# Substitutions in a minibinder against glutathione-specific gamma-glutamylcyclotransferase

The target is glutathione-specific gamma-glutamylcyclotransferase.

Target sequence: MSVESGDRWVFGYGSLMWRPGFPFVERRRAVLHGRRRAFCIYSVHHRGTYERPGLVLGLAPGGSVRGAAYRVAAARWEEVYAYLREREQPTETYFEAWSDLKIDGEAGKVSSLVFLSDMKHSQWAGALSLEQQADLIAGAKGLSGRNIDYLSDLVGHLREDGVRDHAMEALLKLVAAREGA

Starting binder sequence: MKEEIRKKLLKEFLEEIRKALEENRNSSPQELRRALQRVMEVYQEKYRKHGISVILYFRIDRDKGTVEIRAEFF

Modelled complex:
Amino acid sequence: MSVESGDRWVFGYGSLMWRPGFPFVERRRAVLHGRRRAFCIYSVHHRGTYERPGLVLGLAPGGSVRGAAYRVAAARWEEVYAYLREREQPTETYFEAWSDLKIDGEAGKVSSLVFLSDMKHSQWAGALSLEQQADLIAGAKGLSGRNIDYLSDLVGHLREDGVRDHAMEALLKLVAAREGA
Amino acid sequence: MKEEIRKKLLKEFLEEIRKALEENRNSSPQELRRALQRVMEVYQEKYRKHGISVILYFRIDRDKGTVEIRAEFF
């Protein structure tokens, strides 16, 4: 791998996988270890309300997550970084994190930028069971629409990208059952 | 031992963060972030070379003028 002079990697595990919105020189499949997808963040505006919150995607401790690694040219890094901060941090609720990625087909690991939710924030919901997550998602809606549609869209895009995330698949099934009852 | 190495590198990392903050007291937010990113990348690589899995975090709180730093080992 010829990573020349200051090129940097960005890891996407949600919408960045299908809507990066920034210039990059290469996109690879990669695994980030130590974190897993979960609906671990309360949503009180876009996918729920303060009175009836929903949940949105984050990364919870443990396991691994298959996603997209984007290599960004050194000359474009400041532009891309500024874009990502605006996109990923409308408030000061996220951390800018560096983690190693295992890129498919590469021998070693690379450091990458990933935006991670603050587990000490009042909106952190990482202790909820899958059943509790489903209870909150079912019937929740906010300014951006129904919470189930957010989850369904995520699962659909993951499938299109060849990613079988068993927990997200299971969660959608549980929410759909609740909505059909 | 990996625990001894982990602790030594953590002390070094935090000292380099402190130095970066001091050197950038009058820098723009962009310049400060760039300096912090360099430290993150250096220590991510150092931990990797010793087989130690880590996620290194920062967040700048503009209201308080502070920086939060965390290391998550797994």

All structures and binding effects described here are computed predictions rather than measurements.

## Trial 1: F58M/R59L

On the binder's first strand, F58 pairs its backbone with target E96, while R59 lies against target F95 and forms a salt bridge with D118. The variant comes out behind the starting design, the initial baseline, in the prediction.

M58 keeps the pairing, but L59 retains only the F95 contact, and the binder's salt bridges to target E92 and E96 also disappear. Lost charge pairing is a plausible cause.

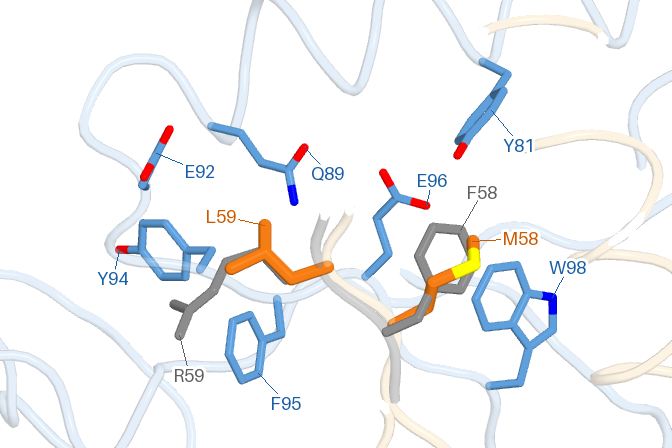
Binder F58M/R59L, with old side chains in gray, new ones in orange, and target residues including F95, E96 and W98 in blue. Dashes in these pictures mark polar contacts in a single prediction; only those that persist from model to model count as bonds in the text.

## Trial 2: I55W/F58Y

Both substitutions enlarge first-strand residues: binder I55 touches target S99 and L116, and F58 rests on target E96. In the prediction, the pair comes out behind the baseline.

W55 spreads across target L32, R35, A97 and V114, and Y58 hydrogen bonds to target Y81 and E96, while binder Q37 loses its bond to Y81. The added contacts do not explain the result, though fitting larger rings here may carry a cost.

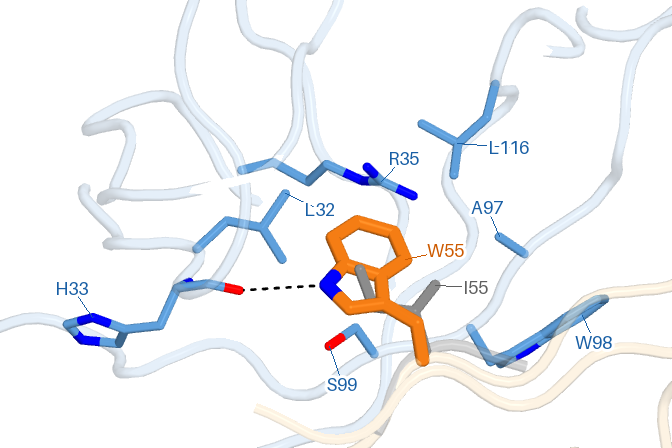
Binder I55W beside target L32, R35, A97, S99 and L116.

## Trial 3: E41I/F58M

Binder E41, on the second helix, touches target W98 and forms a salt bridge with R8; binder F58 pairs with target E96. This design comes out ahead in the prediction, and both substitutions enter the baseline.

I41 gives up the bridge but still touches R8 and W98, M58 preserves the pairing, and binder Q37 gains a hydrogen bond to E96. Isoleucine may suit the nonpolar surfaces of tryptophan and the arginine stem, although neither substitution is tested alone.

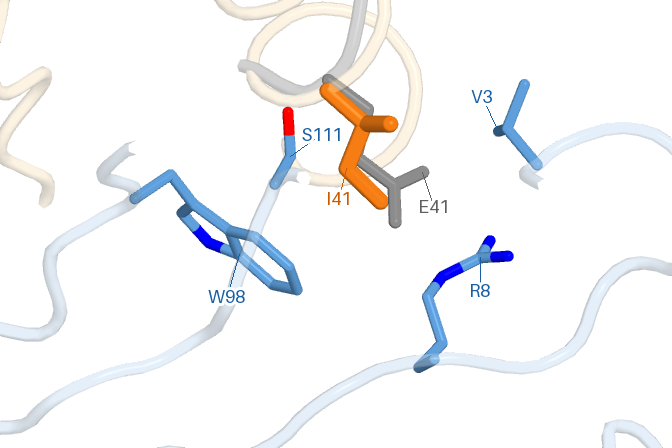
Binder E41I with target V3, R8, W98 and S111.

## Trial 4: M58N/R70Y

Binder M58 contacts target E96. R70, on the binder's second strand, touches target F95 and bridges to D118 near the like-charged K120. The prediction puts the variant behind the baseline.

N58 keeps methionine's contacts, and Y70 stays against F95 without the salt bridge. That bridge may be worth more than relief from K120, or asparagine, a poor strand former, may be responsible.

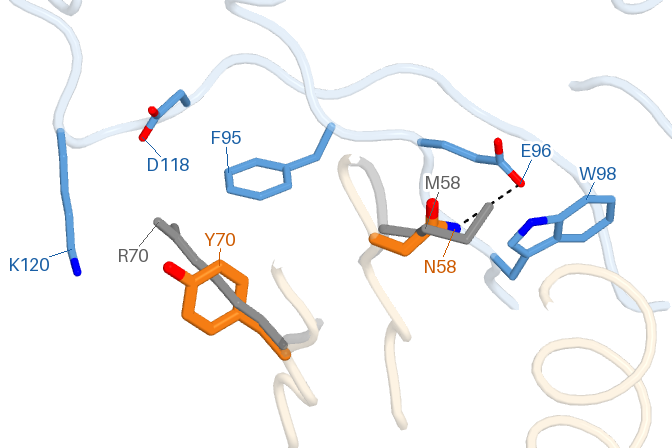
Binder M58N/R70Y near target F95, E96, D118 and K120.

## Trial 5: I41V/L56V

Binder I41 sits against target R8 and W98, and binder L56 shares a backbone hydrogen bond with W98. With both shortened to valine, the design comes out behind in the prediction.

These contacts survive, although binder M58 no longer nestles against target E96. The contacts offer little explanation; smaller side chains may simply fill the space less snugly.

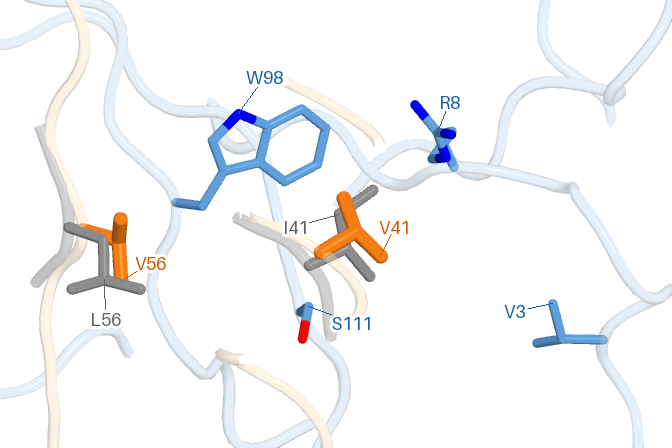
Binder I41V/L56V alongside target R8 and W98.

## Trial 6: R33M/I41K

On the second helix, binder R33 bridges to target E78 and touches Y81, while I41 covers target R8 and W98. The result falls behind the baseline in the prediction.

M33 keeps only the Y81 contact, and K41 leaves W98 while remaining against R8. Placing lysine beside arginine is probably unfavorable, and the lost bridge and ring contact may add to the cost.

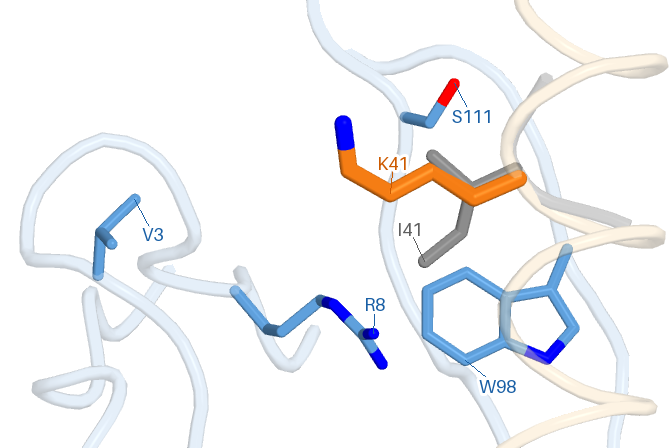
Binder I41K shown with target R8 and W98.

## Trial 7: E45A/I55V

Binder E45, on the second helix, only grazes target V3 and S111; binder I55 leans on target L116. Trimming both leaves the design behind in the prediction.

A45 remains marginal to the interface, and V55 touches target S99 instead of L116. Reduced hydrophobic contact could matter, but the cause is uncertain, since isoleucine's own contact with L116 varies between models.

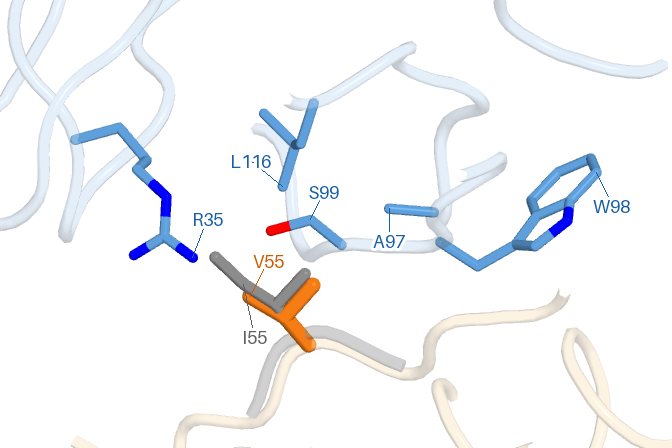
Binder I55V near target A97, S99 and L116.

## Trial 8: Q37Y/L56V

From the second helix, binder Q37 hydrogen bonds to target W77 and E96 and touches W98, whose backbone pairs with binder L56. This variant comes out far behind in the prediction.

Y37 lies against target R8 and W98 without glutamine's hydrogen bonds, and binder I41 loses contact with R8. V56 keeps the backbone pairing. The bulky ring may disturb how the helix sits, though L56V, also present in trial 5, could contribute.

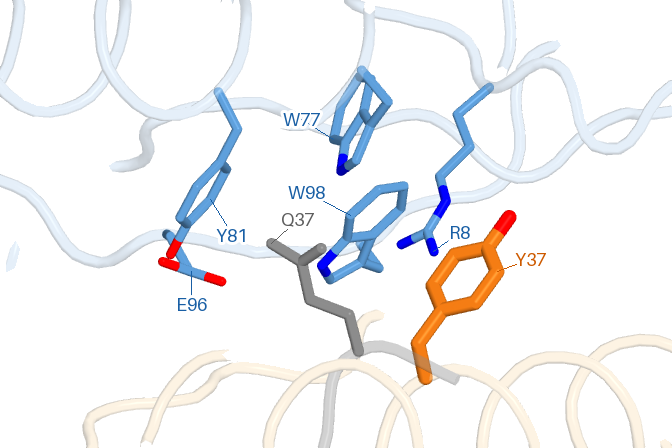
Binder Q37Y among target R8, W77, E96 and W98.

## Trial 9: E45F/M58I

Binder E45 lies at the fringe by target V3 and S111, and M58 pairs with target E96. In the prediction, this combination lands far behind the baseline.

F45 finds no lasting partner, and I58 keeps methionine's contacts. Elsewhere, binder Q37 and Q44 lose hydrogen bonds to target E96 and D100, respectively. An unpartnered ring or the branching of isoleucine may unsettle neighbors, but the contacts hardly account for so large a drop.

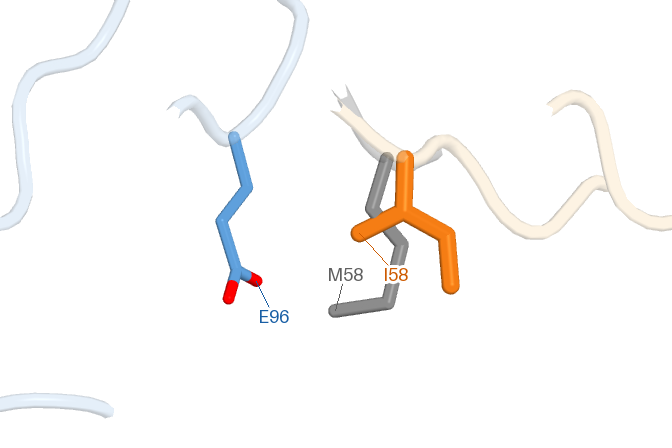
Binder M58I next to target E96.

## Trial 10: Q37T/L56F

Binder Q37 hydrogen bonds to target W77 and E96, whereas L56 meets target W98 through its backbone. The variant comes out about level in the prediction, so the baseline stands.

T37 touches W98 but makes neither of glutamine's bonds, and F56 maintains the backbone pairing. Those glutamine bonds therefore seem dispensable when the replacement is small and neutral, unless F56 compensates for them.

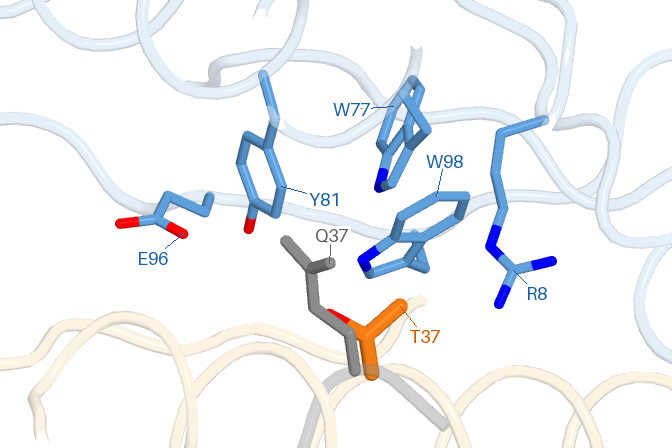
Binder Q37T with target W77, E96 and W98.

## Trial 11: Q37D/R70H

Binder Q37 reaches target W77, E96 and W98, and binder R70 engages target F95 and D118. Replacing both puts the design far behind in the prediction.

D37 hydrogen bonds to W98, H70 makes no stable contact, and binder M58 loses its backbone bond to E96. Aspartate may be repelled by the acidic E96, loosening the strand pairing just as the bridge from position 70 to D118 is removed.

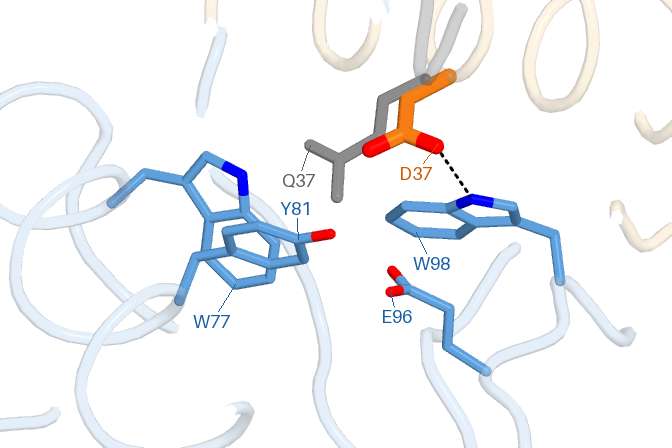
Binder Q37D amid target W77, Y81, E96 and W98.

## Trial 12: Q44A/Y57F

Binder Q44, on the second helix, touches target S99 and S111 and hydrogen bonds to D100. Binder Y57, on the first strand, covers target F95, A97 and L116 and hydrogen bonds to R35. The prediction shows a near tie, and the baseline is retained.

A44 scarcely reaches the target, while F57 keeps the hydrophobic contacts. Neither side-chain hydrogen bond appears essential, although a new backbone bond from binder V54 to S99 may offset their loss.

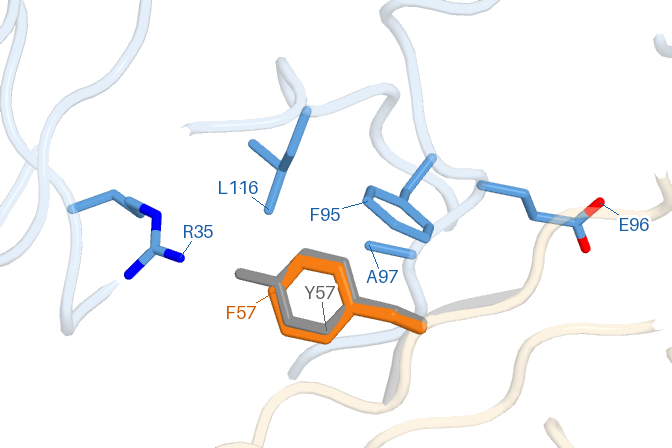
Binder Y57F beside target R35, F95, A97 and L116.

## Trial 13: Q37Y/Y57W

Larger aromatics replace binder Q37, which bonds to target W77 and E96, and binder Y57, which spans target R35, F95, A97 and L116. Together they come out behind in the prediction.

Y37 now hydrogen bonds to target W77 and E78, while W57 loses R35 and L116. Tryptophan may fit this patch poorly. Both designs containing Y37 trail despite different contacts, suggesting that bulk is unwelcome there too.

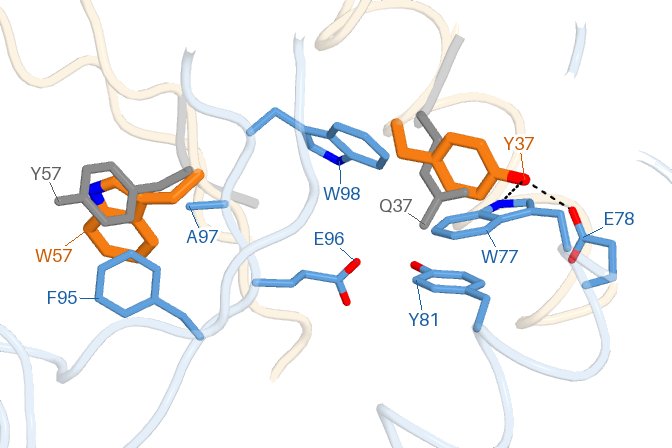
Binder Q37Y/Y57W with target W77, E78, Y81, F95 and A97.

## Trial 14: Q44L/Y57L

Binder Q44 hydrogen bonds to target D100 beside S99 and S111, and binder Y57 bonds to target R35 from the hydrophobic patch. The double leucine variant comes out ahead in the prediction and becomes the baseline.

Both hydrogen bonds vanish. L44 contacts target W98, S99, D100 and S111, and L57 still covers target F95, A97 and L116. Trial 12 removes the same bonds without a gain, so the benefit probably comes from how leucine fits at one or both sites.

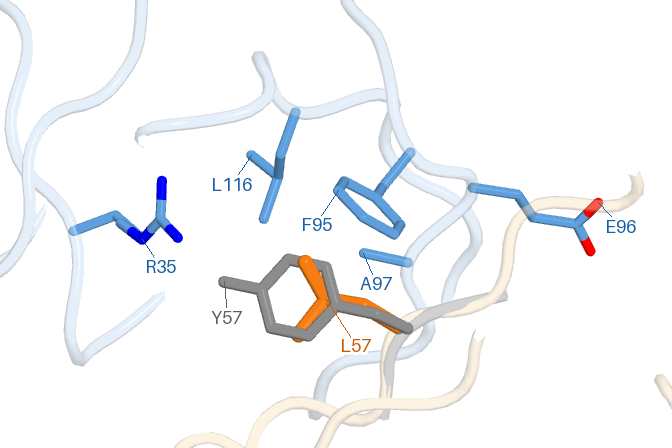
Binder Y57L near target R35, F95, A97 and L116.

## Trial 15: R34E/M40A

On the second helix, binder R34 forms a salt bridge with target E78, and M40 touches target W98. The design runs about even with the baseline in the prediction and is not carried forward.

E34 sits near the like-charged E78 but finds a bridge to target R8, and A40 still reaches W98. One bridge may replace the other, and methionine's length seems unnecessary.

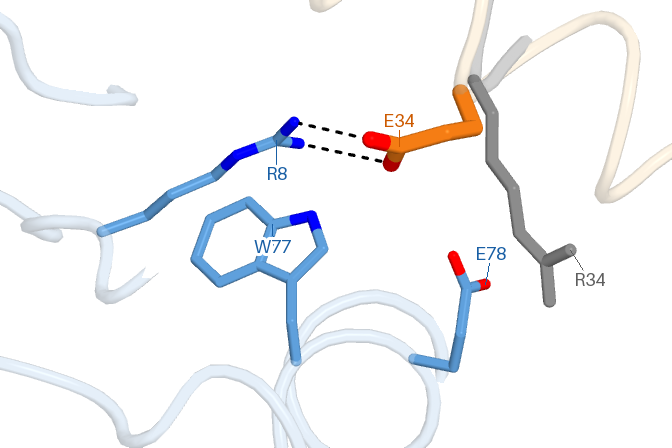
Binder R34E with target R8, W77 and E78.

## Trial 16: E15R/R34E

Binder E15, on the first helix, has no persistent target contact, while R34 pairs with target E78. Reversing both charges makes no clear difference in the prediction, leaving the baseline in place.

R15 also stays out of the interface, and E34 touches E78 with no bridge to target R8. A replacement bridge is thus apparently unnecessary, which suggests that the original one contributes little.

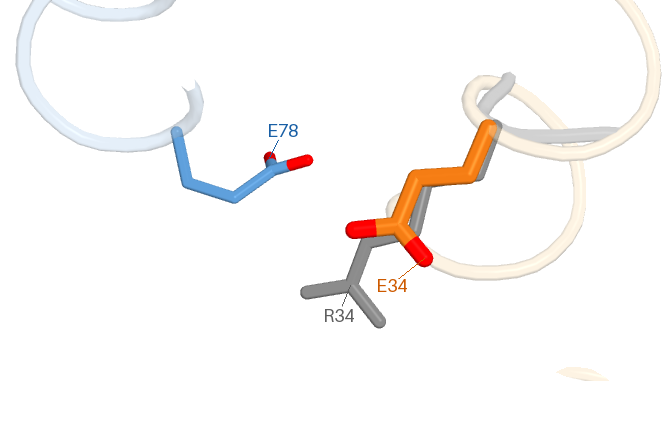
Binder R34E beside target E78.

## Trial 17: I41V/L44F

Binder I41 and L44 both touch target W98; the former also meets target R8, and the latter target S99, D100 and S111. In the prediction, the variant comes out far behind.

V41 loses R8. F44 keeps leucine's partners, but binder R48 no longer lies against target D100 and K109. Valine may be too short, consistent with trial 5, and phenylalanine may displace R48 one helical turn away.

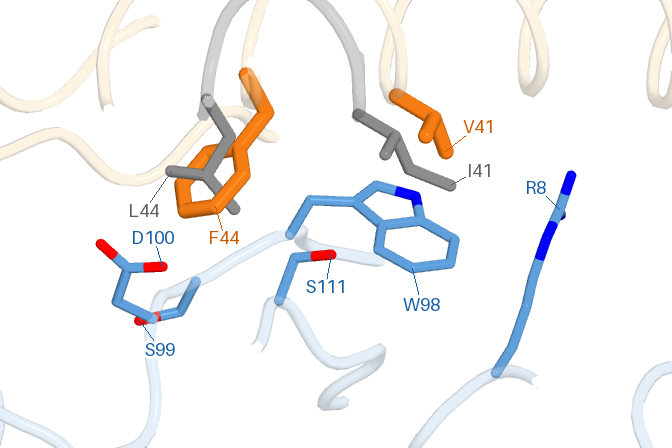
Binder I41V/L44F among target R8, W98, S99, D100 and S111.

## What this target wants from a binder

The best design overall comes from trial 14. It carries E41I/Q44L/Y57L/F58M, comes out ahead of the start in the prediction, and has a confidently modelled interface.

Final binder sequence: MKEEIRKKLLKEFLEEIRKALEENRNSSPQELRRALQRVMIVYLEKYRKHGISVILLMRIDRDKGTVEIRAEFF

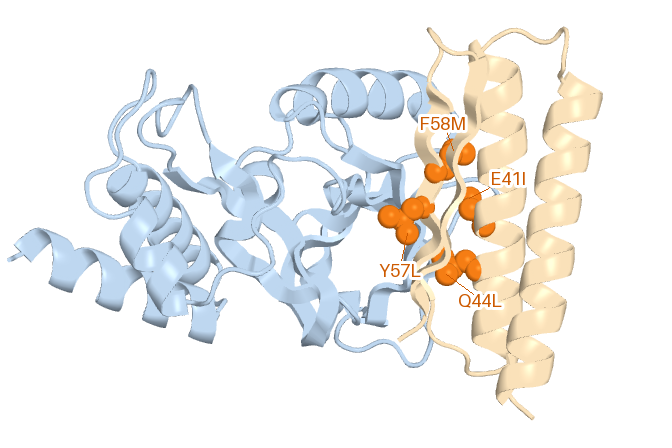
The final complex, with the target in pale blue, the binder in pale orange, and side chains that differ from the start as orange spheres.

The predictions favor a binder whose strand pairs with target W98 and E96 through positions 56 and 58, while a helix covers W98 with positions 37, 40, 41 and 44. Medium-sized nonpolar side chains do best at the altered sites: isoleucine at 41, leucine at 44, methionine at 58, and leucine at 57 against target F95, A97 and L116. Isoleucine at binder position 55 and glutamine or threonine at 37 also suit the site.

Around this center, the favored designs keep binder R59 and R70 paired with target D118, and binder R48 with target D100. Binder positions 15, 34 and 40 appear more tolerant.

The predictions disfavor binders with tyrosine or aspartate at 37, valine or lysine at 41, phenylalanine at 44, tryptophan at 55 or 57, valine at 55 or 56, or the E45F/M58I pair. Because every trial changes two residues, these individual preferences remain inferences. Overall, a close fit appears to count for more than added bulk or extra side-chain hydrogen bonds.